The target is heat shock protein HspQ, from Gammaproteobacteria.

Target sequence: MTDTIKARFGIGEIVQHNLFGYRGVIVDADAGFQGDEGWYNKNAPGNPSKSQPWYHLLVHGSVHHAYAAEINLVKDDTSDPVEHPELDYFFDTFIDGMYHRRRYSN

Starting minibinder: MELIKLKDGLLLRYNGLNYLIYRLPDGRLRAVPATVEGDKVIDDDDIEVAVDEAFLKTIQKVANMYGRIIVLVVNGEIYFVRPQQ

Here is the predicted structure of the unmutated complex.
């Protein structure tokens, strides 16, 4: 009787936005939309459900973060690394198309 | 399960592994695998965790105690564990 939702994508996974086409790496997620209504109306066209996971992304080739609904993301099949100035704050290694934070590996 | 209060969070000991549970600025709790070195608890995302119903029920018990969602991050995956209403 566990009220648990598993996010489709995990931390360090590279995804592509299916409407805007940008790529990004996931650094955090919320169980539901956590932004304000003004942001939602301006930045979430197509009115994706607020009752699904929403992801925080480092946007490839940019200094910006993105906040995107799960329905708007697909797995990035290229396995190419992401370029972002904050990347090293979140992750230490890039292995097999995924980013990892590995604090005690030898 | 054993739950130990820390200065800045909780240490959950379950099935031979340790988990650090701490409060995020937005009020949610985050739970991650951890290593204990002396009197310090350090998050460690290299630890592989078997995620089964019993484990998730244990996490939910902590969520219930605090009335807060736990964002469980294990094996690079994210689970949102809600308190029982």
């Amino acid at each position: 009787m566990t009220d648990t939702i598993k996010a489709r994508f995990g931390i360090g996974e590279i995804v592509q936005h299916n409407l805007f086409g940008y790529r990004g790496v996931i650094v955090d997620a919320d169980a539901g939309f956590q932004g304000d209504e003004g942001w939602y109306n301006k930045n979430a066209p197509g009115n994706p459900s607020k009752s699904q996971p929403w992801y925080h992304l480092l946007v490839h080739g940019s200094v910006h973060h993105a906040y995107a609904a799960e329905i708007n993301l697909v797995k990035d099949d290229t396995s190419d690394p992401v370029e972002h100035p904050e990347l090293d704050y979140f992750f230490d290694t890039f292995i097999d198309g995924m980013y990892h934070r590995r604090r005690y590996s030898n | 399960m054993e739950l130990i209060k820390l200065k800045d969070g909780l240490l959950l000991r379950y099935n031979g592994l340790n988990y650090l549970i701490y409060r995020l600025p937005d009020g949610r709790l985050r739970a991650v695998p951890a290593t204990v070195e002396g009197d310090k608890v350090i998050d460690d995302d290299d630890i592989e965790v078997a995620v089964d119903e019993a484990f998730l029920k244990t996490i939910q018990k902590v969520a219930n105690m605090y009335g807060r969602i736990i964002v469980l991050v294990v094996n690079g995956e994210i689970y949102f564990v809600r308190p029982q209403q």

Every structure and every change in binding I describe is predicted, and none is measured.

## Mutant 1

We begin with methionine in place of Glu37 and glutamate in place of Lys57. Glu37 has no stable target contact, while Lys57, on the binder's helix, grazes the target's Met1 and Thr2. This binder is predicted to bind more strongly than the start, so it becomes the parent sequence, the one we build on.

Glu57 rests against Thr2, and the binder's Gln60 and Gln84 gain hydrogen bonds to the target's N-terminal backbone. That segment may be better seated, though neither swap can claim the credit alone.

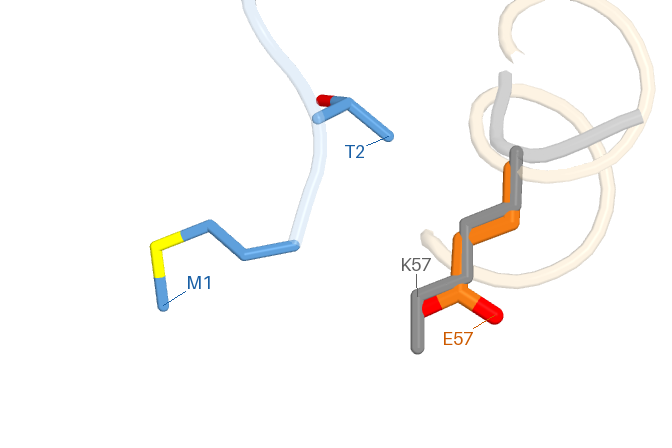
Glutamate in place of Lys57 near target Met1 and Thr2, with the old side chain gray, the new one orange and target residues blue. Here and below, any dashes link polar atoms that lie close in one sampled model; only those that persist from model to model count as bonds in the text.

## Mutant 2

Next is valine in place of Gln84, a loop residue that hydrogen-bonds to the backbone of target Met1. Binding-wise, this variant is predicted to be about unchanged, and we keep the parent sequence. Valine lies against Met1, perhaps trading a polar contact for a comparable nonpolar one.

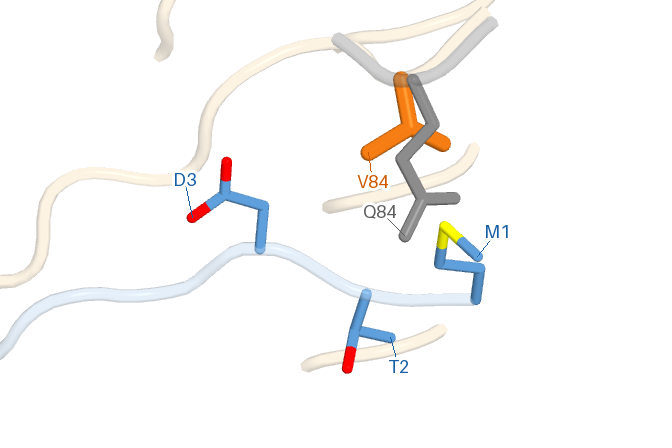
Valine in place of Gln84, with target Met1, Thr2 and Asp3.

## Mutant 3

Now take threonine in place of Asp46, which reaches from a loop to form a salt bridge with target Arg102. What happens to predicted binding is that it stays roughly put, as does the parent sequence. Threonine finds no lasting partner, suggesting that the bridge contributes little.

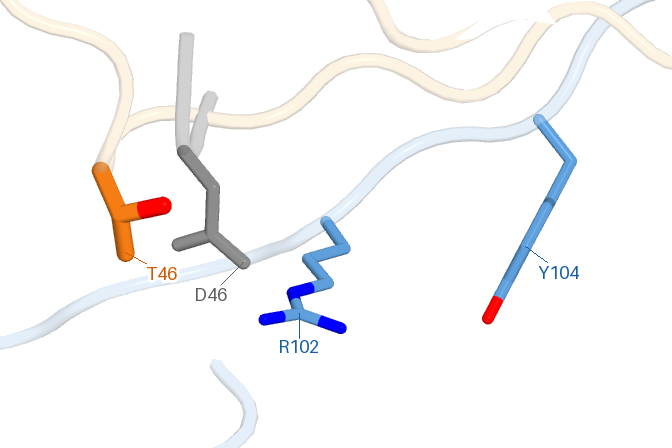
Threonine in place of Asp46, with target Arg102 and Tyr104.

## Mutant 4

Let's look at proline in place of Asp46, that same partner of target Arg102. The predicted call is that it does essentially nothing to binding, so aspartate stays. Proline leans on target Arg103 and the binder's Asp44 pairs with target Arg101, so this acidic loop seems to have alternative ways of meeting the arginines.

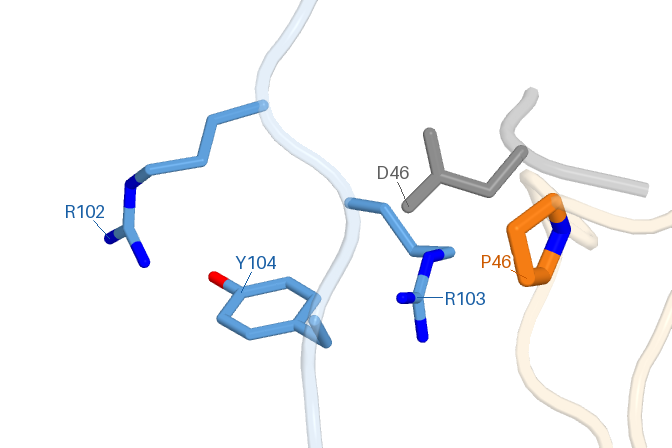
Proline in place of Asp46, with target Arg102, Arg103 and Tyr104.

## Mutant 5

On the helix, we have serine in place of Gln60, which touches target Thr2 and hydrogen-bonds to the backbone of target Asp3. Here's my read on the prediction: probably a loss in affinity, so glutamine stays. Serine still touches Thr2 but appears too short to make the hydrogen bond.

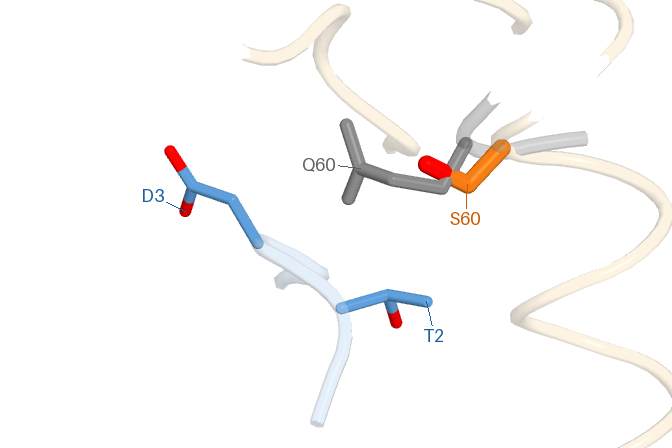
Serine in place of Gln60, with target Thr2 and Asp3.

## Mutant 6

Ile78 sits on the binder's seventh strand, pairing its backbone with target Ala7 and laying its side chain against Ala7, Gly10 and Ile11. It is valine in place of Ile78 that we consider here, and predicted binding worsens. We drop the swap. The backbone pairing survives, but the Gly10 contact goes, probably because valine is a carbon smaller.

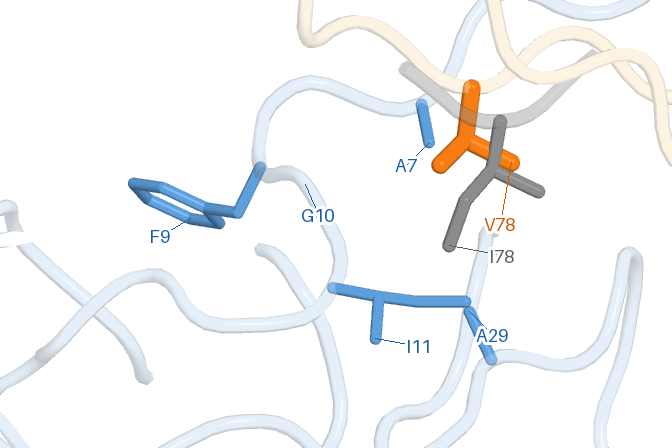
Valine in place of Ile78, with target Ala7, Phe9, Gly10, Ile11 and Ala29.

## Mutant 7

The fifth strand gets isoleucine in place of Val41 and tyrosine in place of Asp43. Val41 has no regular target partner, while Asp43 forms a salt bridge with target Arg103. This binder is computed to bind about as strongly as the parent sequence, which we retain. Ile41 stays unengaged, and Tyr43 settles against target Arg101, possibly offsetting the lost bridge.

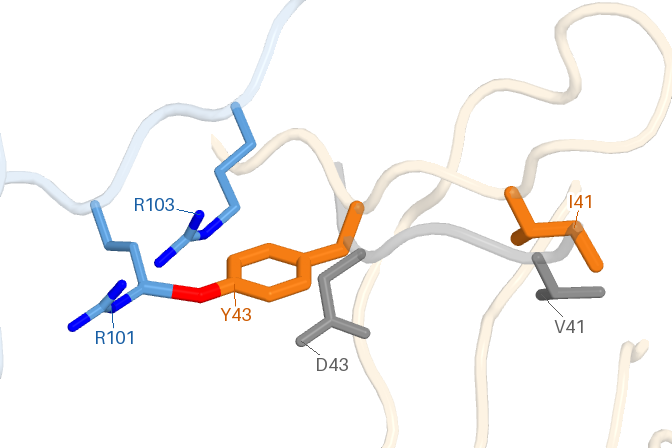
Tyrosine in place of Asp43 and isoleucine in place of Val41, with target Arg101 and Arg103.

## Mutant 8

Now comes leucine in place of Ile78, the residue covering target Ala7, Gly10 and Ile11. In terms of modelled binding, this variant is improved, and it becomes the parent sequence.

Leucine keeps the backbone bond to Ala7, though its side chain now engages just Gly10 and Ile11. Nearby, the binder's Val81 meets target Thr4. Branching farther from the backbone may let the strand settle more comfortably.

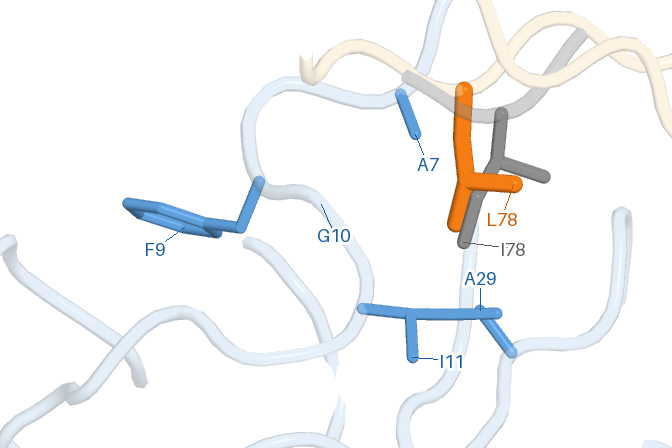
Leucine in place of Ile78, with target Ala7, Phe9, Gly10, Ile11 and Ala29.

## Mutant 9

Along that strand is valine in place of Phe80. This residue pairs its backbone with target Ile5, and its ring nestles among the target's Ile5, Ala29, Asp30, Ala31 and Pro53. Predicted binding goes down sharply, and the swap is discarded. No reliable bound arrangement emerges, so I can only infer that valine leaves too much of the pocket empty.

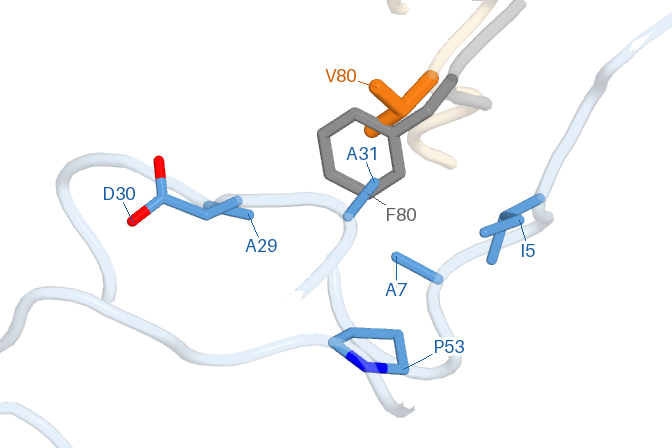
Valine in place of Phe80, with target Ile5, Ala7, Ala29, Asp30, Ala31 and Pro53.

## Mutant 10

Let's examine glutamine in place of Glu53, a helix residue without persistent target contact, together with proline in place of Val81, which touches target Thr4. The prediction is greatly reduced binding, so neither is kept.

Gln53 skims target Met1 and Pro81 still meets Thr4, but the binder's Arg82 and Gln60 lose their hydrogen bonds to target Asp3. Proline plausibly distorts the pairing strand, although the double swap leaves that unproven.

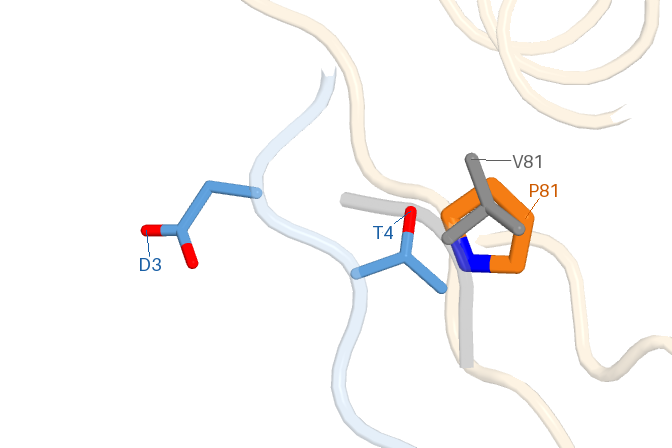
Proline in place of Val81, with target Asp3 and Thr4.

## Mutant 11

Here we have tyrosine in place of Arg28 and histidine in place of Val81. Arg28, on the fourth strand, forms salt bridges with the target's Asp28 and Asp30 and hydrogen-bonds to its Ala29 backbone, while Val81 meets target Thr4. My read on the model: probably a large loss in affinity, and the parent sequence stands.

The binder cannot be placed with confidence. Losing the positive charge beside those aspartates is a reasonable suspect, but histidine may contribute too.

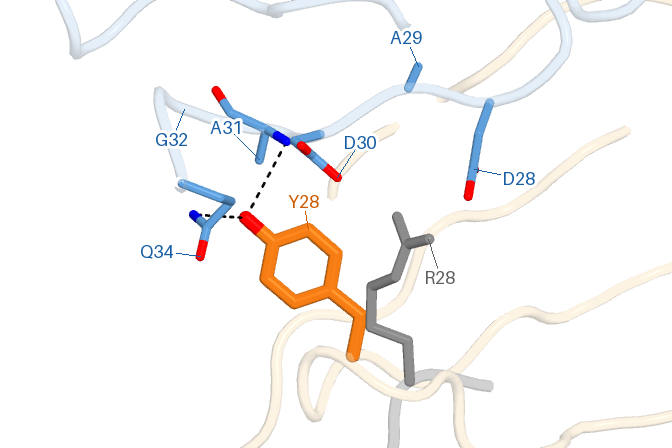
Tyrosine in place of Arg28, with target residues including Asp28, Ala29 and Asp30.

## Mutant 12

Leu56, on the binder's helix, rests against target Thr4. Our subject is asparagine in place of Leu56, and computed binding worsens greatly, so leucine stays. Asparagine only brushes target Thr2, and the binder's Glu57 and Val81 lose their contacts with the target's threonines. A hydrophobic side chain here probably helps seat the N-terminal segment.

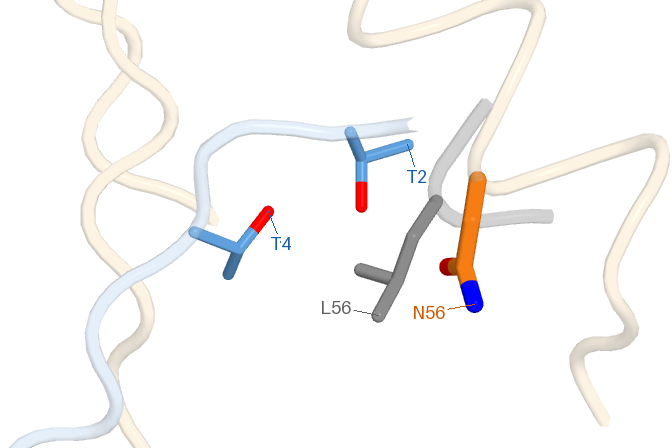
Asparagine in place of Leu56, with target Thr2 and Thr4.

## Mutant 13

Next is glutamate in place of Val73, a sixth-strand residue with no sustained target contact. This binder is expected to bind more strongly than the parent sequence, and takes over that role.

Glu73 forms a salt bridge with target Arg101. The binder's Arg30 also comes against Arg101, and its Ile42 meets target Ser105. The added negative charge likely helps secure the target's basic C-terminal tail.

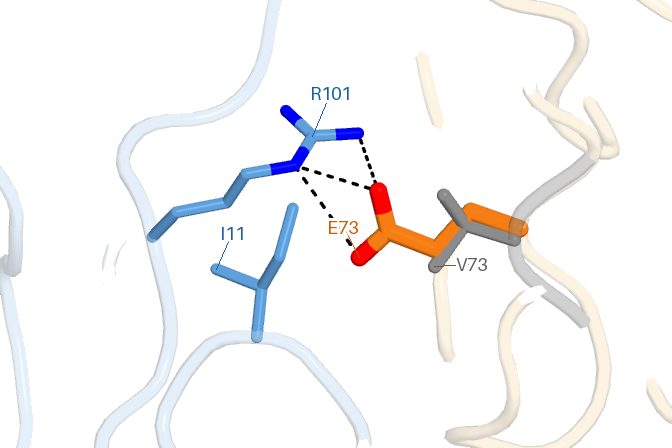
Glutamate in place of Val73, with target Ile11 and Arg101.

## Mutant 14

Back on the helix, consider serine in place of Glu57, which lies against target Thr2. Binding-wise, the variant is about unchanged in the prediction, and glutamate stays. Serine hardly reaches Thr2, suggesting that close contact from this position is dispensable.

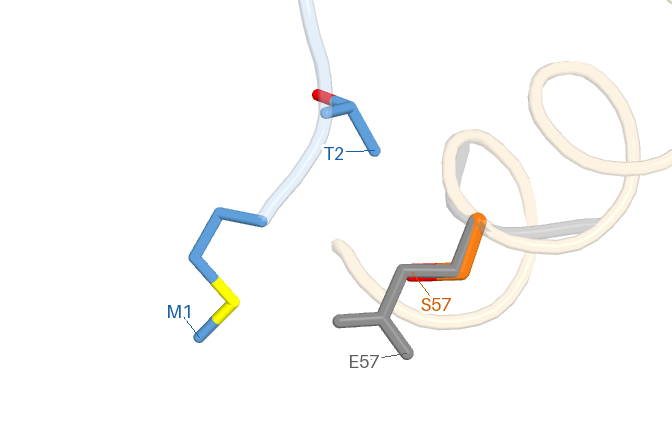
Serine in place of Glu57, with target Met1 and Thr2.

## Mutant 15

Now take isoleucine in place of Phe80, whose ring currently contacts target Ile5, Ala7, Ala29, Asp30 and Ala31. What happens to predicted binding is that it falls steeply, so we keep phenylalanine. Isoleucine preserves the backbone pairing but loses side-chain contact with Ile5 and Ala7, and contacts along the target's tail shift. Hydrophobicity alone apparently cannot replace the ring's reach and shape.

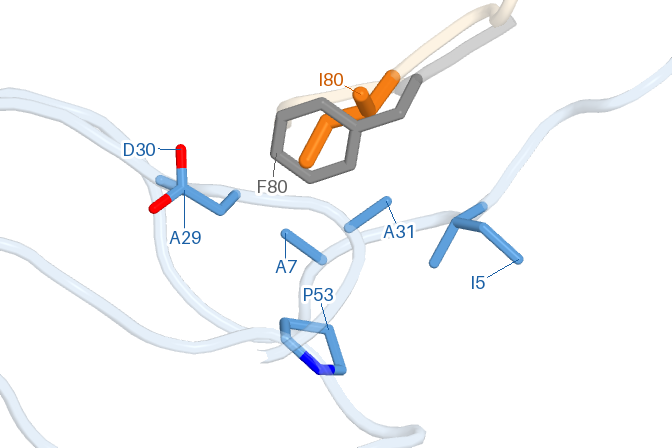
Isoleucine in place of Phe80, with target Ile5, Ala7, Ala29, Asp30, Ala31 and Pro53.

## Mutant 16

Let's look at threonine in place of Arg30 with tryptophan in place of Phe80. Arg30, on the fourth strand, lies against the like-charged target Arg101, and Phe80 fills the pocket beside target Ile5. The predicted call is reduced binding, and neither swap goes forward.

Threonine scarcely meets Arg101. Tryptophan keeps the pocket contacts and adds target Pro53, but the binder's Arg28 loses its bridge to target Asp30, and its Leu78 leaves target Gly10. The larger ring may displace its neighbors, though we cannot separate the swaps.

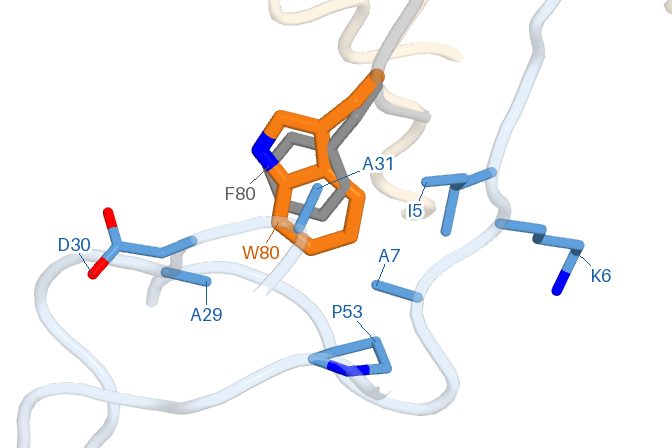
Tryptophan in place of Phe80, with target residues including Ile5, Ala7, Asp30 and Pro53.

## Mutant 17

This mutant has threonine in place of Lys40, on the fifth strand, and tryptophan in place of Gly76, in a loop. Lys40 grazes target Asn106, and Gly76 grazes target Gly10 and Met98. My read: probably no real difference in predicted affinity, so the parent sequence remains. Thr40 stays peripheral, while Trp76 lies against target His100, with no apparent net benefit.

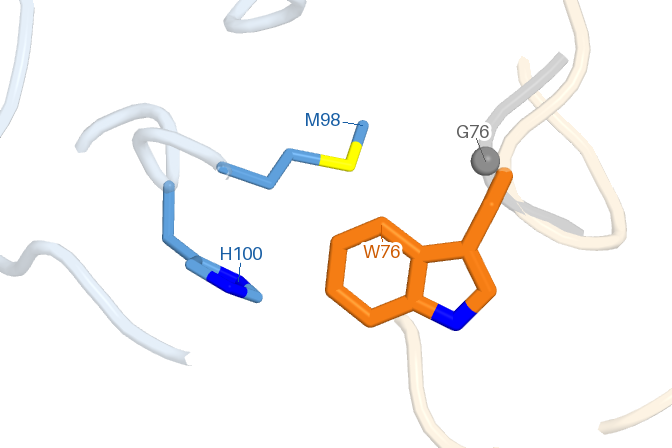
Tryptophan in place of Gly76, with target Met98 and His100.

## Mutant 18

The binder's Gln60 still touches target Thr2 and bonds to the backbone of target Asp3. Here it is threonine in place of Gln60, and modelled binding worsens, so we drop it. The hydrogen bond disappears, the Thr2 contact fades, and the binder's Arg82 loses a salt bridge with Asp3. As with serine, insufficient reach is the likely cause.

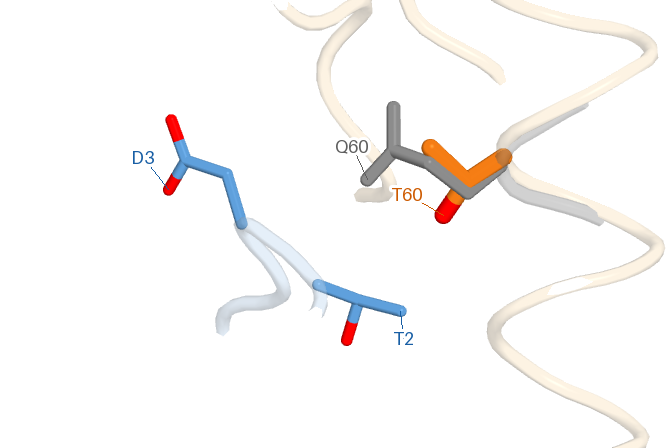
Threonine in place of Gln60, with target Thr2 and Asp3.

## Mutant 19

Consider phenylalanine in place of Asp43. In this parent sequence, the aspartate forms a salt bridge with target Arg101, touches target Arg103 and Tyr104, and hydrogen-bonds to the Tyr104 backbone. This binder is predicted to bind more weakly, and aspartate stays.

The ring contacts both arginines, but the bridge and hydrogen bonds vanish. Tyrosine may be tolerated in mutant 7 because Asp43 has less to lose in that background, although that mutant also carries a second swap.

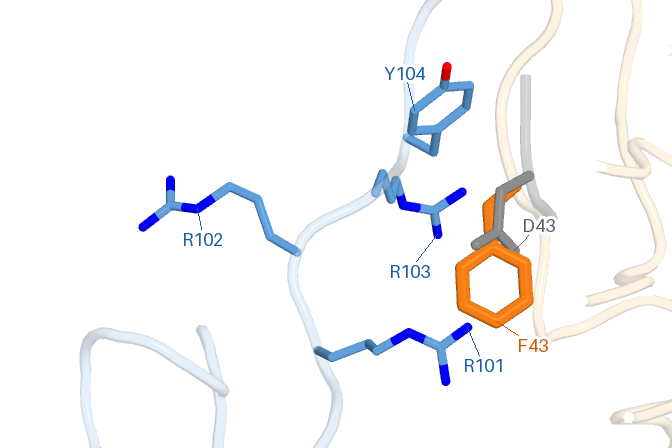
Phenylalanine in place of Asp43, with target Arg101, Arg102, Arg103 and Tyr104.

## What the predictions favor

The best design in the series is mutant 13, predicted to bind far better than the start, with a confidently modelled interface. It carries methionine in place of Glu37, glutamate in place of Lys57, glutamate in place of Val73 and leucine in place of Ile78.

Final sequence: MELIKLKDGLLLRYNGLNYLIYRLPDGRLRAVPATVMGDKVIDDDDIEVAVDEAFLETIQKVANMYGRIIVLEVNGELYFVRPQQ

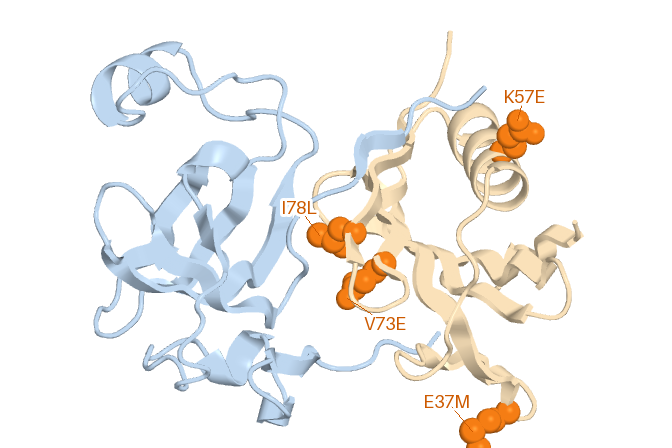
The whole final complex, with the target pale blue, the binder pale orange and side chains that differ from the start as orange spheres.

The predictions favor a binder strand whose positions 78, 80 and 82 pair with the backbone of the target's Ala7, Ile5 and Asp3. Of the side chains tried, leucine does best at 78 and phenylalanine at 80. On the binder's helix, hydrophobic Leu56 and the long, polar Gln60 appear to hold the target's N-terminal segment.

Around that core, the models favor complementary charges: the binder's Glu73 and Asp43 facing target Arg101, and probably its Arg28 facing target Asp28 and Asp30. Binder positions 46, 57 and 84 look more forgiving.

The swaps to avoid, by these predictions, are smaller aliphatic residues at 80, valine at 78, asparagine at 56, short side chains at 60, and phenylalanine at 43 once the aspartate there grips the target's tail. Tryptophan at 80, tyrosine at 28, and proline or histidine at 81 also deserve caution, though the evidence against them comes only from double swaps.